The binder covered a surface of a PaaI family thioesterase from Sphingomonas made up largely of loops. It took in the target's proline-rich N-terminal stretch, the end of a helix with the loop that follows, and the C-terminal tail.

Target sequence: MILSPSGPRTEGPDEDGFYTTYFEGPSFNGTFGEIRSRVEGSVARVRIATGPGRANPLGALHGGFLLGFLDQAVFVGPATLGRLVMPNWAVTLNFATQFMAPGRADLPLDCVIEVVSETGKLLFLRGQMEQERQALLTFQATLRKIRLGG

Starting binder, a 63-residue minibinder with three helices: MKPEDMSYEELLAYIEERAPNATKEEAKELVKEMEAFAKKHRVALFPPKLLALYFELSEKAKQ

This is the structural model for those sequences.
Amino acid sequence: MILSPSGPRTEGPDEDGFYTTYFEGPSFNGTFGEIRSRVEGSVARVRIATGPGRANPLGALHGGFLLGFLDQAVFVGPATLGRLVMPNWAVTLNFATQFMAPGRADLPLDCVIEVVSETGKLLFLRGQMEQERQALLTFQATLRKIRLGG
Amino acid sequence: MKPEDMSYEELLAYIEERAPNATKEEAKELVKEMEAFAKKHRVALFPPKLLALYFELSEKAKQ
Repeated sequence: MILSPSGPRTEGPDEDGFYTTYFEGPSFNGTFGEIRSRVEGSVARVRIATGPGRANPLGALHGGFLLGFLDQAVFVGPATLGRLVMPNWAVTLNFATQFMAPGRADLPLDCVIEVVSETGKLLFLRGQMEQERQALLTFQATLRKIRLGG
Repeated sequence: MKPEDMSYEELLAYIEERAPNATKEEAKELVKEMEAFAKKHRVALFPPKLLALYFELSEKAKQ
């Protein structure tokens, strides 16, 4: 098996507390570009740029982009909080989401994530996506923790 | 320089140099150093080459 040189890298934090996560090689994840994240009290703010390539035909942010970003944000957020870093990984058991308002493709997109509860095997998350105080999507997620390498 | 203060490229070189000949005890220490890097940098998942070395060293450390 050949391991791709592609893979996540996380650097930071910068002066404002932001970590930057990105992939250098080709991957679905890499198509999202840089994901920036910061601790804000007990939650993580996970931010991504938008643009016309992430809009639907009517010009609003594509629902699939929101869900694809969410799929990554539920790992980046807890990692930023120090709750899910190597060797502690996870697999997603479920997402529950509700779309509440259209997003704009000319503003950055934030996913604000809270770890609601953590057991020996499970991590329970909730939060919302927002732009300039407008909530776009609320979500809950359950992750099953696994320890890599052991 | 502590491994946790290295760049990704520096860490990869550091681990690649030491992994082939690591004893069980050296493998345990290398695993701890990699985990310290991940904790400091909030690394959810290592890139593939580092991840493969982490698995190799973790297995050696358990023998």

All structures and outcomes here were computational predictions, and none came from an experiment. Each step mutated the best design so far and was compared with it; mutations were dropped unless noted as kept.

## Step 1

The binder received p.Ala13Lys and p.Val43Leu. Ala13, in helix 1, had no steady target contact, while Val43, in the loop between helices 2 and 3, shared a backbone hydrogen bond with target Met86. Predicted affinity decreased sharply, and no reliable pose emerged. A longer side chain at 43 may have disturbed that backbone pairing.

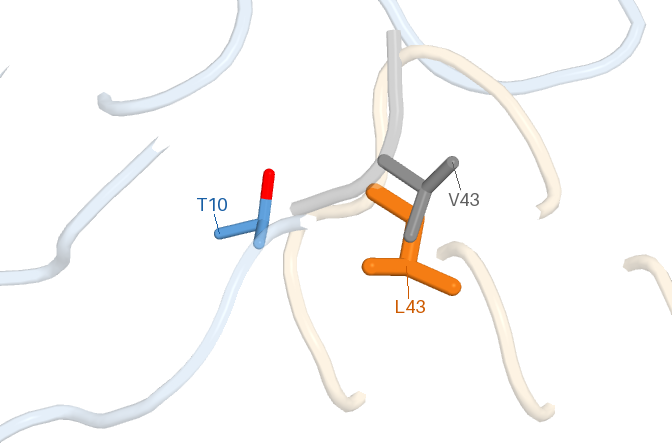
Binder p.Val43Leu near target Thr10, with the old side chain gray, the new one orange and target residues blue. The close-ups each come from a single predicted structure, whose polar contacts are dashed; the text counts only contacts that most of the models share.

## Step 2

This step combined p.His41Arg, p.Ala52Val and p.Tyr54Phe. His41, in helix 2, grazed target Thr10, Gly12 and Tyr19. In helix 3, Ala52 had no steady partner and Tyr54 rested on target Met86 and Pro87.

Predicted binding improved, and all three were kept. Arg41 formed a salt bridge with target Glu11, which binder Tyr8 now also touched. Phe54 retained the tyrosine's contacts, and Val52 made no steady ones. The charge pair was a plausible contributor, though not tested alone.

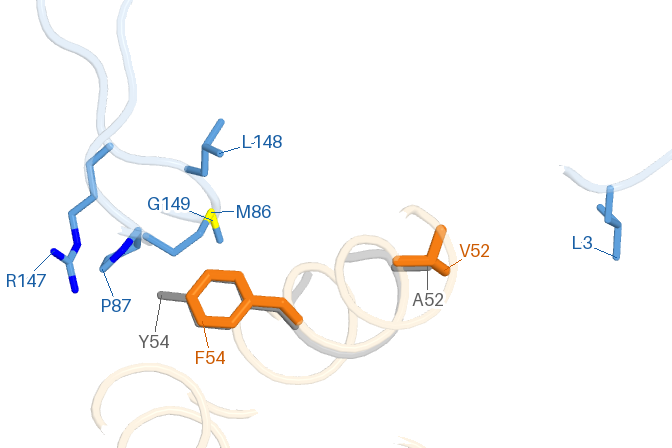
Binder p.Tyr54Phe and p.Ala52Val with target Leu3, Met86, Pro87 and Arg147 to Gly149.

## Step 3

Next came p.Arg42Ser and p.Phe54Val. Loop residue Arg42 lay against target Tyr19, Ala79, Thr80, Gly82 and Val85, and Phe54 against Met86 and Pro87. The variant ranked far lower and could not be placed with confidence. Both replacements were much smaller, probably leaving those surfaces uncovered.

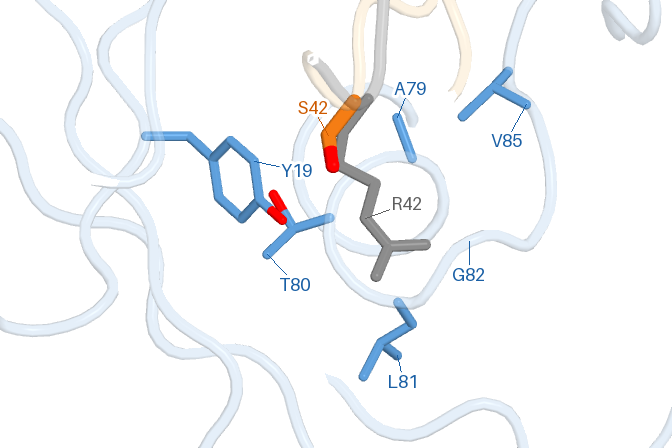
Binder p.Arg42Ser, overlaid on the earlier pose, with target Tyr19, Ala79, Thr80 and Val85.

## Step 4

Before p.Tyr8Phe and p.Ala44Asp, helix 1 residue Tyr8 touched target Arg9 and Glu11 and hydrogen-bonded to the Thr10 backbone. Ala44, in the loop, met target Trp89. The pair was predicted to impair binding severely, leaving no trustworthy pose. Losing the tyrosine hydroxyl or putting a charge in nonpolar surroundings could each have been responsible.

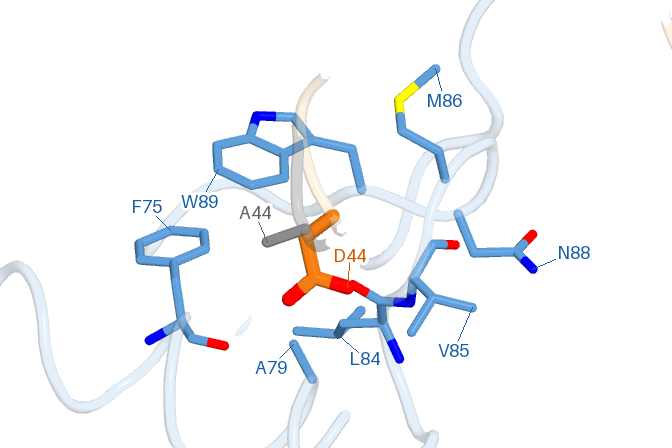
Binder p.Ala44Asp, overlaid on the earlier pose, with target Phe75, Ala79, Leu84 and Trp89.

## Step 5

The mutations were p.Glu35Leu, p.Ala44Gln and p.Pro47Ala. Glu35, in helix 2, touched target Pro87 and formed a salt bridge with Arg147; loop residues Ala44 and Pro47 met target Trp89 and Gly7, respectively. Predicted binding was greatly reduced, with no dependable complex. A lost charge pair, crowding at 44 and a looser loop were all possible causes.

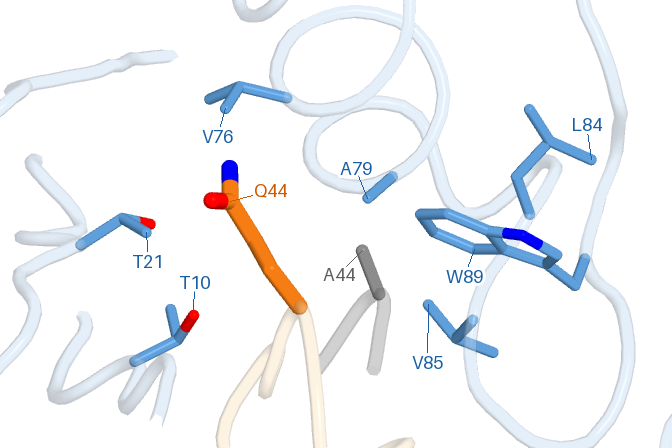
Binder p.Ala44Gln, overlaid on the earlier pose, with target Val76, Ala79, Leu84 and Trp89.

## Step 6

At the start of helix 3, p.Pro48Lys and p.Lys49Glu were made together. Pro48 sat on target Ser6 and Gly7, and Lys49 had no steady contact.

Predicted affinity increased, and both were carried forward. Lys48 made a backbone hydrogen bond with target Ser6 and Glu49 settled against Pro5, although binder Ala38 lost its packing on Met86. Proline has no amide hydrogen, so replacing it may have enabled the new bond; the glutamate may also have helped.

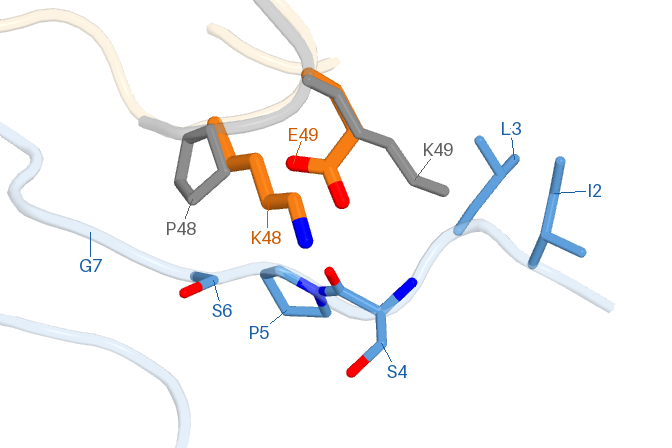
Binder p.Pro48Lys and p.Lys49Glu beside target Ile2 to Gly7.

## Step 7

This variant carried p.Glu9Lys, p.Ala44Met and p.Phe54Ile. Glu9, in helix 1, formed a salt bridge with target Arg9. Ala44 lightly touched a mostly nonpolar patch including target Phe75, Leu84 and Trp89, and Phe54 covered Met86 and Pro87.

It ranked much lower. Met44 reached target Phe23, Phe75, Val76 and Trp89, but Lys9 only brushed Pro5 and Ile54 only brushed Met86. The lost salt bridge and ring packing may have outweighed anything methionine offered.

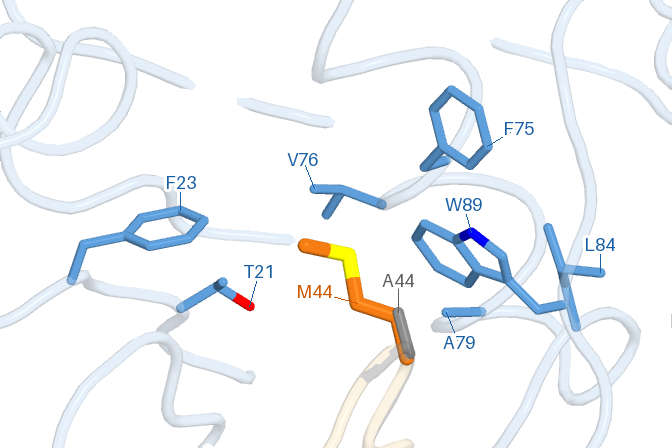
Binder p.Ala44Met among target Phe23, Phe75, Val76 and Trp89.

## Step 8

With p.Tyr8Arg and p.Glu49Asp, the step altered Tyr8, which lay along target Arg9 to Glu11, and Glu49, which touched target Pro5. Predicted affinity decreased steeply, and the binder's position became uncertain. Arginine may have been repelled by target Arg9, and aspartate may have been too short for Pro5.

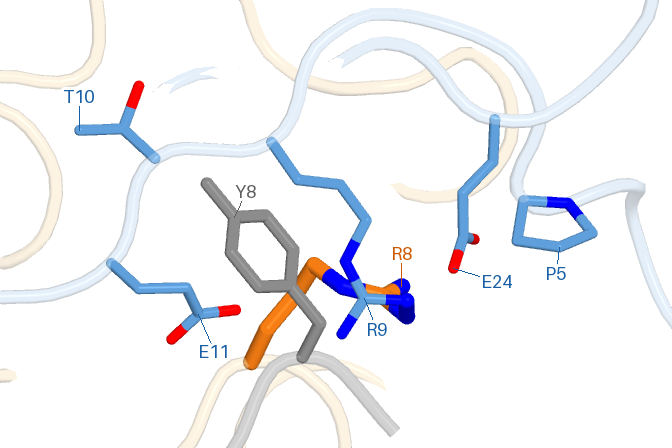
Binder p.Tyr8Arg with target Arg9, Thr10, Glu11 and Glu24.

## Step 9

Around the end of helix 2 came p.Ala38Ile, p.Arg41His and p.Arg42Leu. Ala38 skimmed target Val85 and Met86, Arg41 touched Thr10 and paired with Glu11, and Arg42 contacted Tyr19, Ala79 and Thr80, hydrogen-bonding to the Thr80 backbone.

Predicted binding was far poorer, without a credible pose. The starting design had accommodated His41, so suspicion fell more on added bulk at 38 or on Leu42, whose side chain cannot hydrogen-bond.

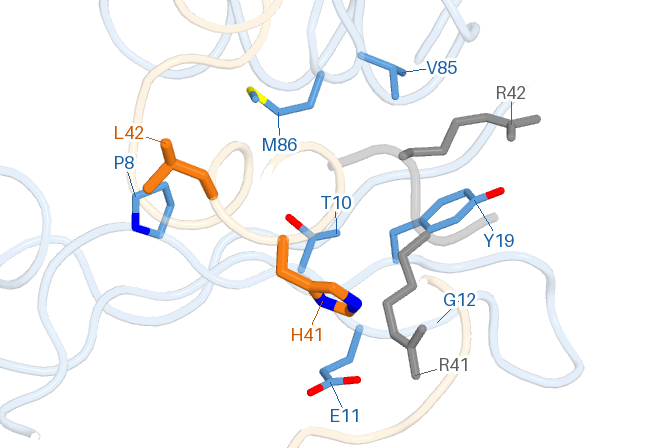
Binder p.Arg42Leu and p.Arg41His, overlaid on the earlier pose, with target Thr10, Glu11 and Tyr19.

## Step 10

Here p.Ala13Lys was paired with p.Val52Ala, a return to the starting residue. Neither Ala13 nor Val52 had a steady target contact.

The design ranked higher and became the best design so far. The new residues also lacked steady partners, though binder Arg42 picked up target Val85. The contacts did not explain the gain well. Since Lys13 was acceptable here, Leu43 became the likelier cause of the loss in step 1.

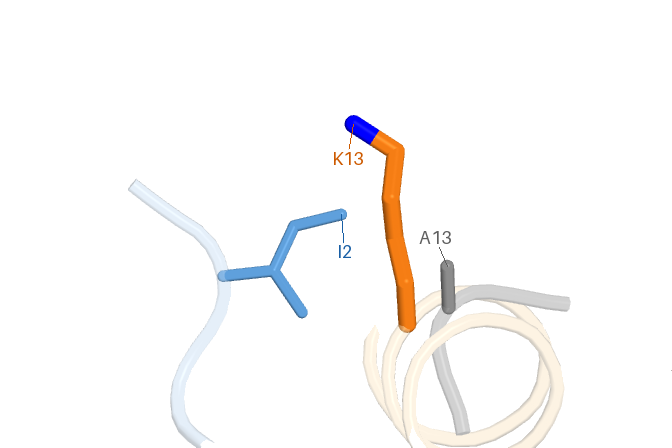
Binder p.Ala13Lys near target Ile2.

## Step 11

The next pair was p.Leu12Arg and p.Val43Met. Leu12, in helix 1, nestled against target Leu3 and Pro5, and Val43 held its backbone bond to Met86. These mutations were predicted to impair binding badly, and no clear pose resulted. Arginine brought charge to a nonpolar contact, while methionine gave up the beta-branching that may steady an extended backbone.

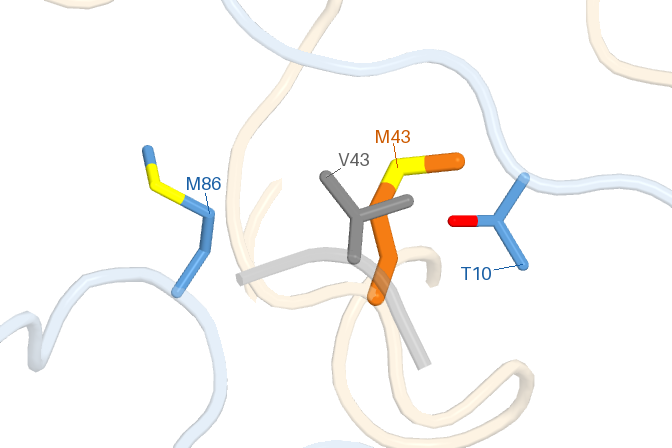
Binder p.Val43Met with target Thr10 and Met86.

## Step 12

Two charged residues were replaced through p.Glu9Gly and p.Arg41Gln. Glu9 touched target Ile2, Ser4 and Pro5, hydrogen-bonded to Ser4 and paired with Arg9; Arg41 engaged target Thr10 and Glu11.

A large decrease in predicted affinity followed. Neither replacement held a steady contact. Binder Tyr8, Leu12 and Arg42 lost target Glu11, Pro5 and Val85, respectively, although Ala38 regained Met86. Removing both salt bridges probably loosened the hold on the target's N-terminal stretch.

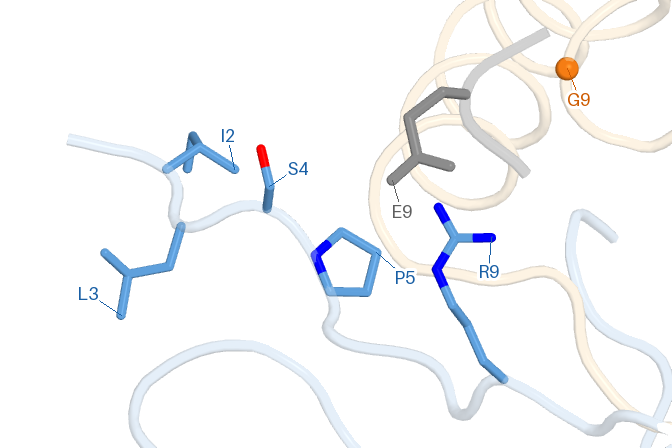
Binder p.Glu9Gly with target Ile2, Ser4, Pro5 and Arg9.

## Step 13

This step joined p.Arg41Asn to p.Phe46Ile. Arg41 was paired with target Glu11, and loop residue Phe46 leaned on target Met86. The variant ranked far lower, with no convincing placement. Asparagine could not maintain the salt bridge, and isoleucine may have fitted the methionine less well than a flat ring.

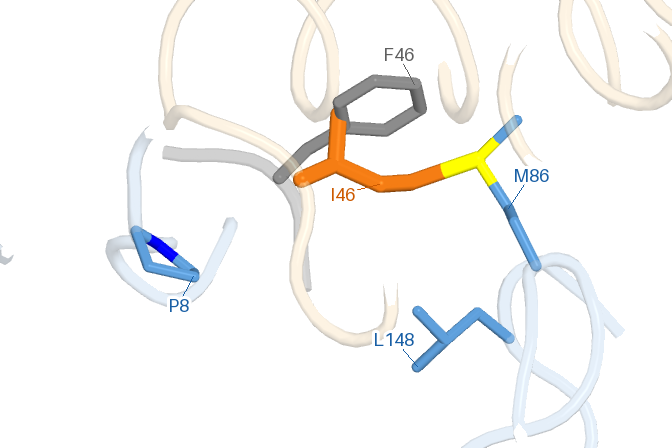
Binder p.Phe46Ile with target Pro8, Met86 and Leu148.

## Step 14

The mutation p.Val43Leu returned, alongside p.Lys62Leu. Val43 was backbone-bonded to target Met86, while Lys62, near the end of helix 3, just reached target Gly149 and Gly150. Predicted binding was heavily reduced, and the pose was unresolved. Given how peripheral Lys62 was, this again suggested that a longer residue at 43 was unsuitable.

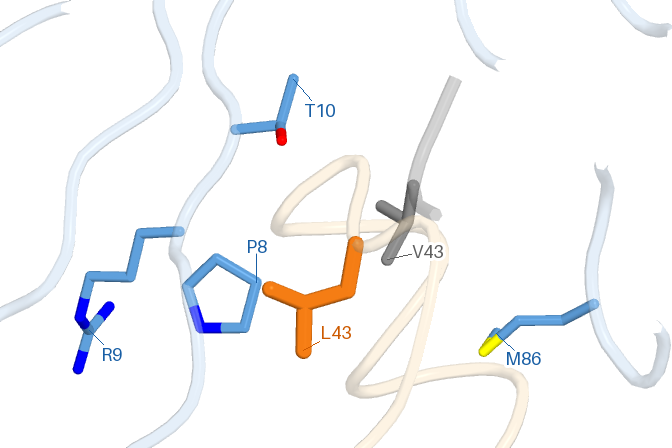
Binder p.Val43Leu with target Pro8, Arg9, Thr10 and Met86.

## Step 15

Ahead of p.Pro47Leu and p.Phe55Tyr, Pro47 touched target Pro5 and Gly7, and Phe55, in helix 3, lay on target Leu148 and Gly149. Predicted affinity decreased greatly, with no secure pose. The loop may have needed proline's rigidity, or the added hydroxyl may have fitted poorly against the target's tail.

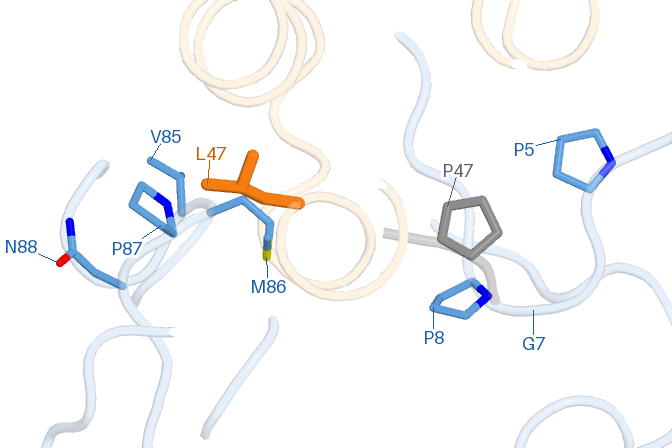
Binder p.Pro47Leu, overlaid on the earlier pose, with target Pro5, Gly7 and Pro8.

## Step 16

The neighbouring mutations p.Phe54Gln and p.Phe55Gln replaced the rings covering target Met86 and Pro87, and Leu148 and Gly149, respectively. They were predicted to impair binding strongly, and no reliable complex formed in the model. Flexible polar amides were probably poor substitutes on this nonpolar surface.

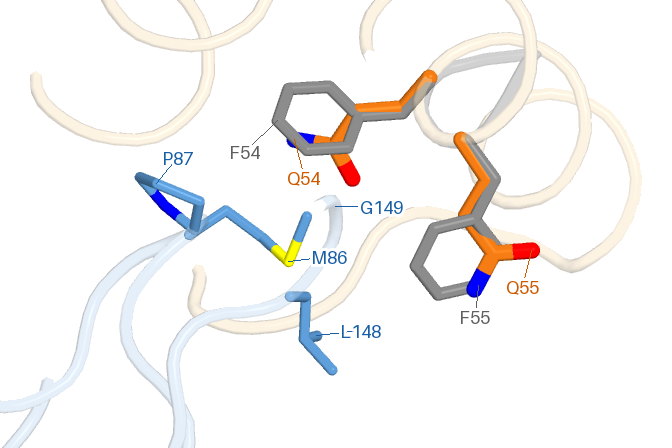
Binder p.Phe54Gln and p.Phe55Gln, overlaid on the earlier pose, with target Met86, Pro87, Leu148 and Gly149.

## Step 17

The binder next took p.Phe46Gln and p.Glu49Lys. Phe46 contacted target Met86; Glu49 touched target Pro5 and hydrogen-bonded to the Ser6 backbone. This design ranked much lower and lacked a dependable pose. Earlier designs had tolerated Lys49, making the missing ring at 46 the stronger suspect, though losing the glutamate's bond could have contributed.

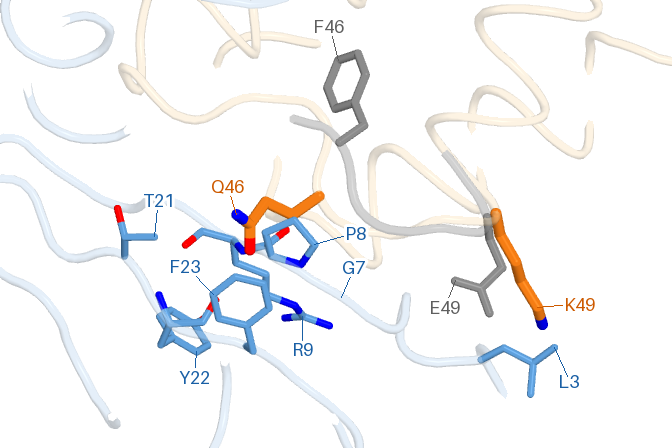
Binder p.Phe46Gln and p.Glu49Lys, overlaid on the earlier pose, with target Leu3, Gly7, Pro8 and Phe23.

## Step 18

Two conservative mutations followed, p.Lys40Arg and p.Leu51Ile. Lys40, in helix 2, grazed target Gly12, Pro13 and Tyr19, and Leu51, in helix 3, pressed on target Met86.

Predicted binding was reduced. Arg40 kept the same light contacts, but Ile51 had no steady partner and binder Arg42 lost target Val85. Branching closer to the backbone may have left isoleucine short of the methionine.

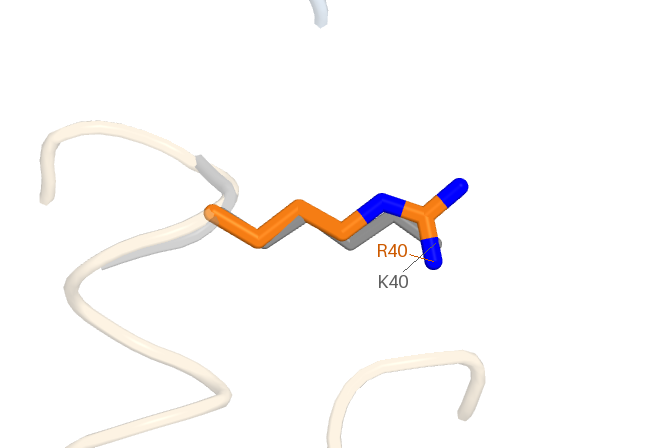
Binder p.Lys40Arg, with no target residue near enough to draw.

## Step 19

This step applied p.Glu9Asn and p.Arg42His. Glu9 engaged target Ile2, Ser4, Pro5 and Arg9, while Arg42 spanned target Tyr19, Ala79, Thr80, Gly82 and Val85 and hydrogen-bonded to the Thr80 backbone.

Predicted affinity decreased by a wide margin. Asn9 retained only packing on target Ser4. His42 touched Tyr19 and Thr80 and bonded to the Ala79 and Thr80 backbones, but missed Gly82 and Val85. Binder Arg41 lost target Thr10 and Glu11, and Pro47 lost Gly7. New contacts from binder Tyr8, Leu12 and Ala38 apparently could not offset the broken salt bridges.

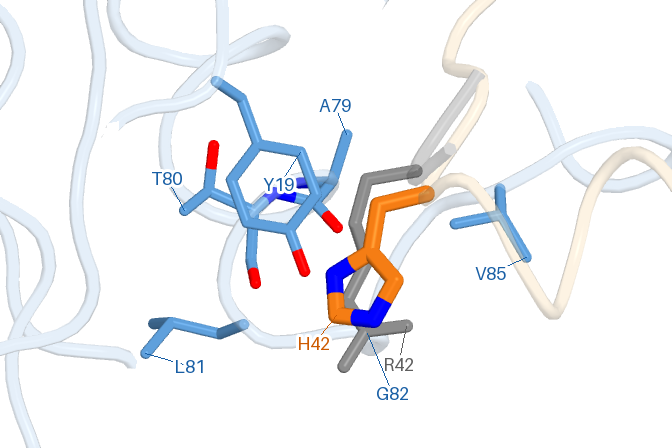
Binder p.Arg42His with target Tyr19, Ala79, Thr80, Gly82 and Val85.

## The resulting design

The best design came from step 10 and carried p.Ala13Lys, p.His41Arg, p.Pro48Lys, p.Lys49Glu and p.Tyr54Phe. It ranked far higher than the start, with a confidently predicted interface.

Final sequence: MKPEDMSYEELLKYIEERAPNATKEEAKELVKEMEAFAKKRRVALFPKELLALFFELSEKAKQ

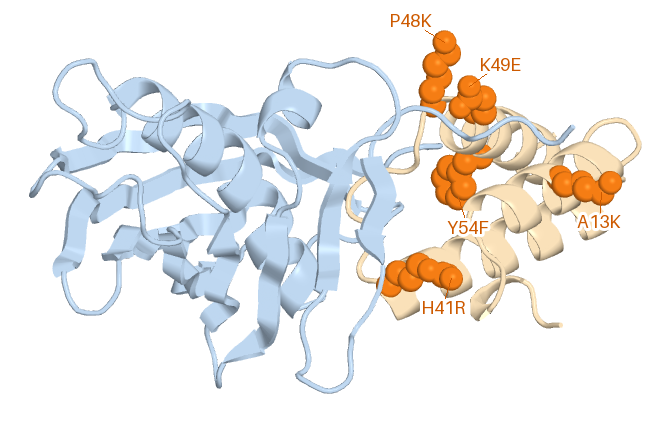
The final complex, with the target pale blue, the binder pale orange and side chains that differ from the start as orange spheres.

## What the predictions favored

Because mutations always came in groups, individual preferences remained inferences. The predictions favored nonpolar cover for target Met86 and Pro87, supplied by binder Phe46, Leu51 and Phe54, with Phe55 on the target's tail and Leu12 on its Leu3 and Pro5. Around these contacts they favored complementary charges: binder Glu9 with target Arg9, Arg41 with Glu11, and Glu35 with Arg147.

Hydrogen bonds to the target backbone came from binder Tyr8 to Thr10, Arg42 to Thr80, Val43 to Met86, and Lys48 and Glu49 to Ser6. The binder's loop fared best with a long arginine at 42, valine at 43, a small alanine at 44 and proline at 47. The changes to avoid, by these predictions, were lengthening residue 43, putting polar residues at 44, replacing the interface rings with aliphatic or polar side chains, and removing the salt bridges.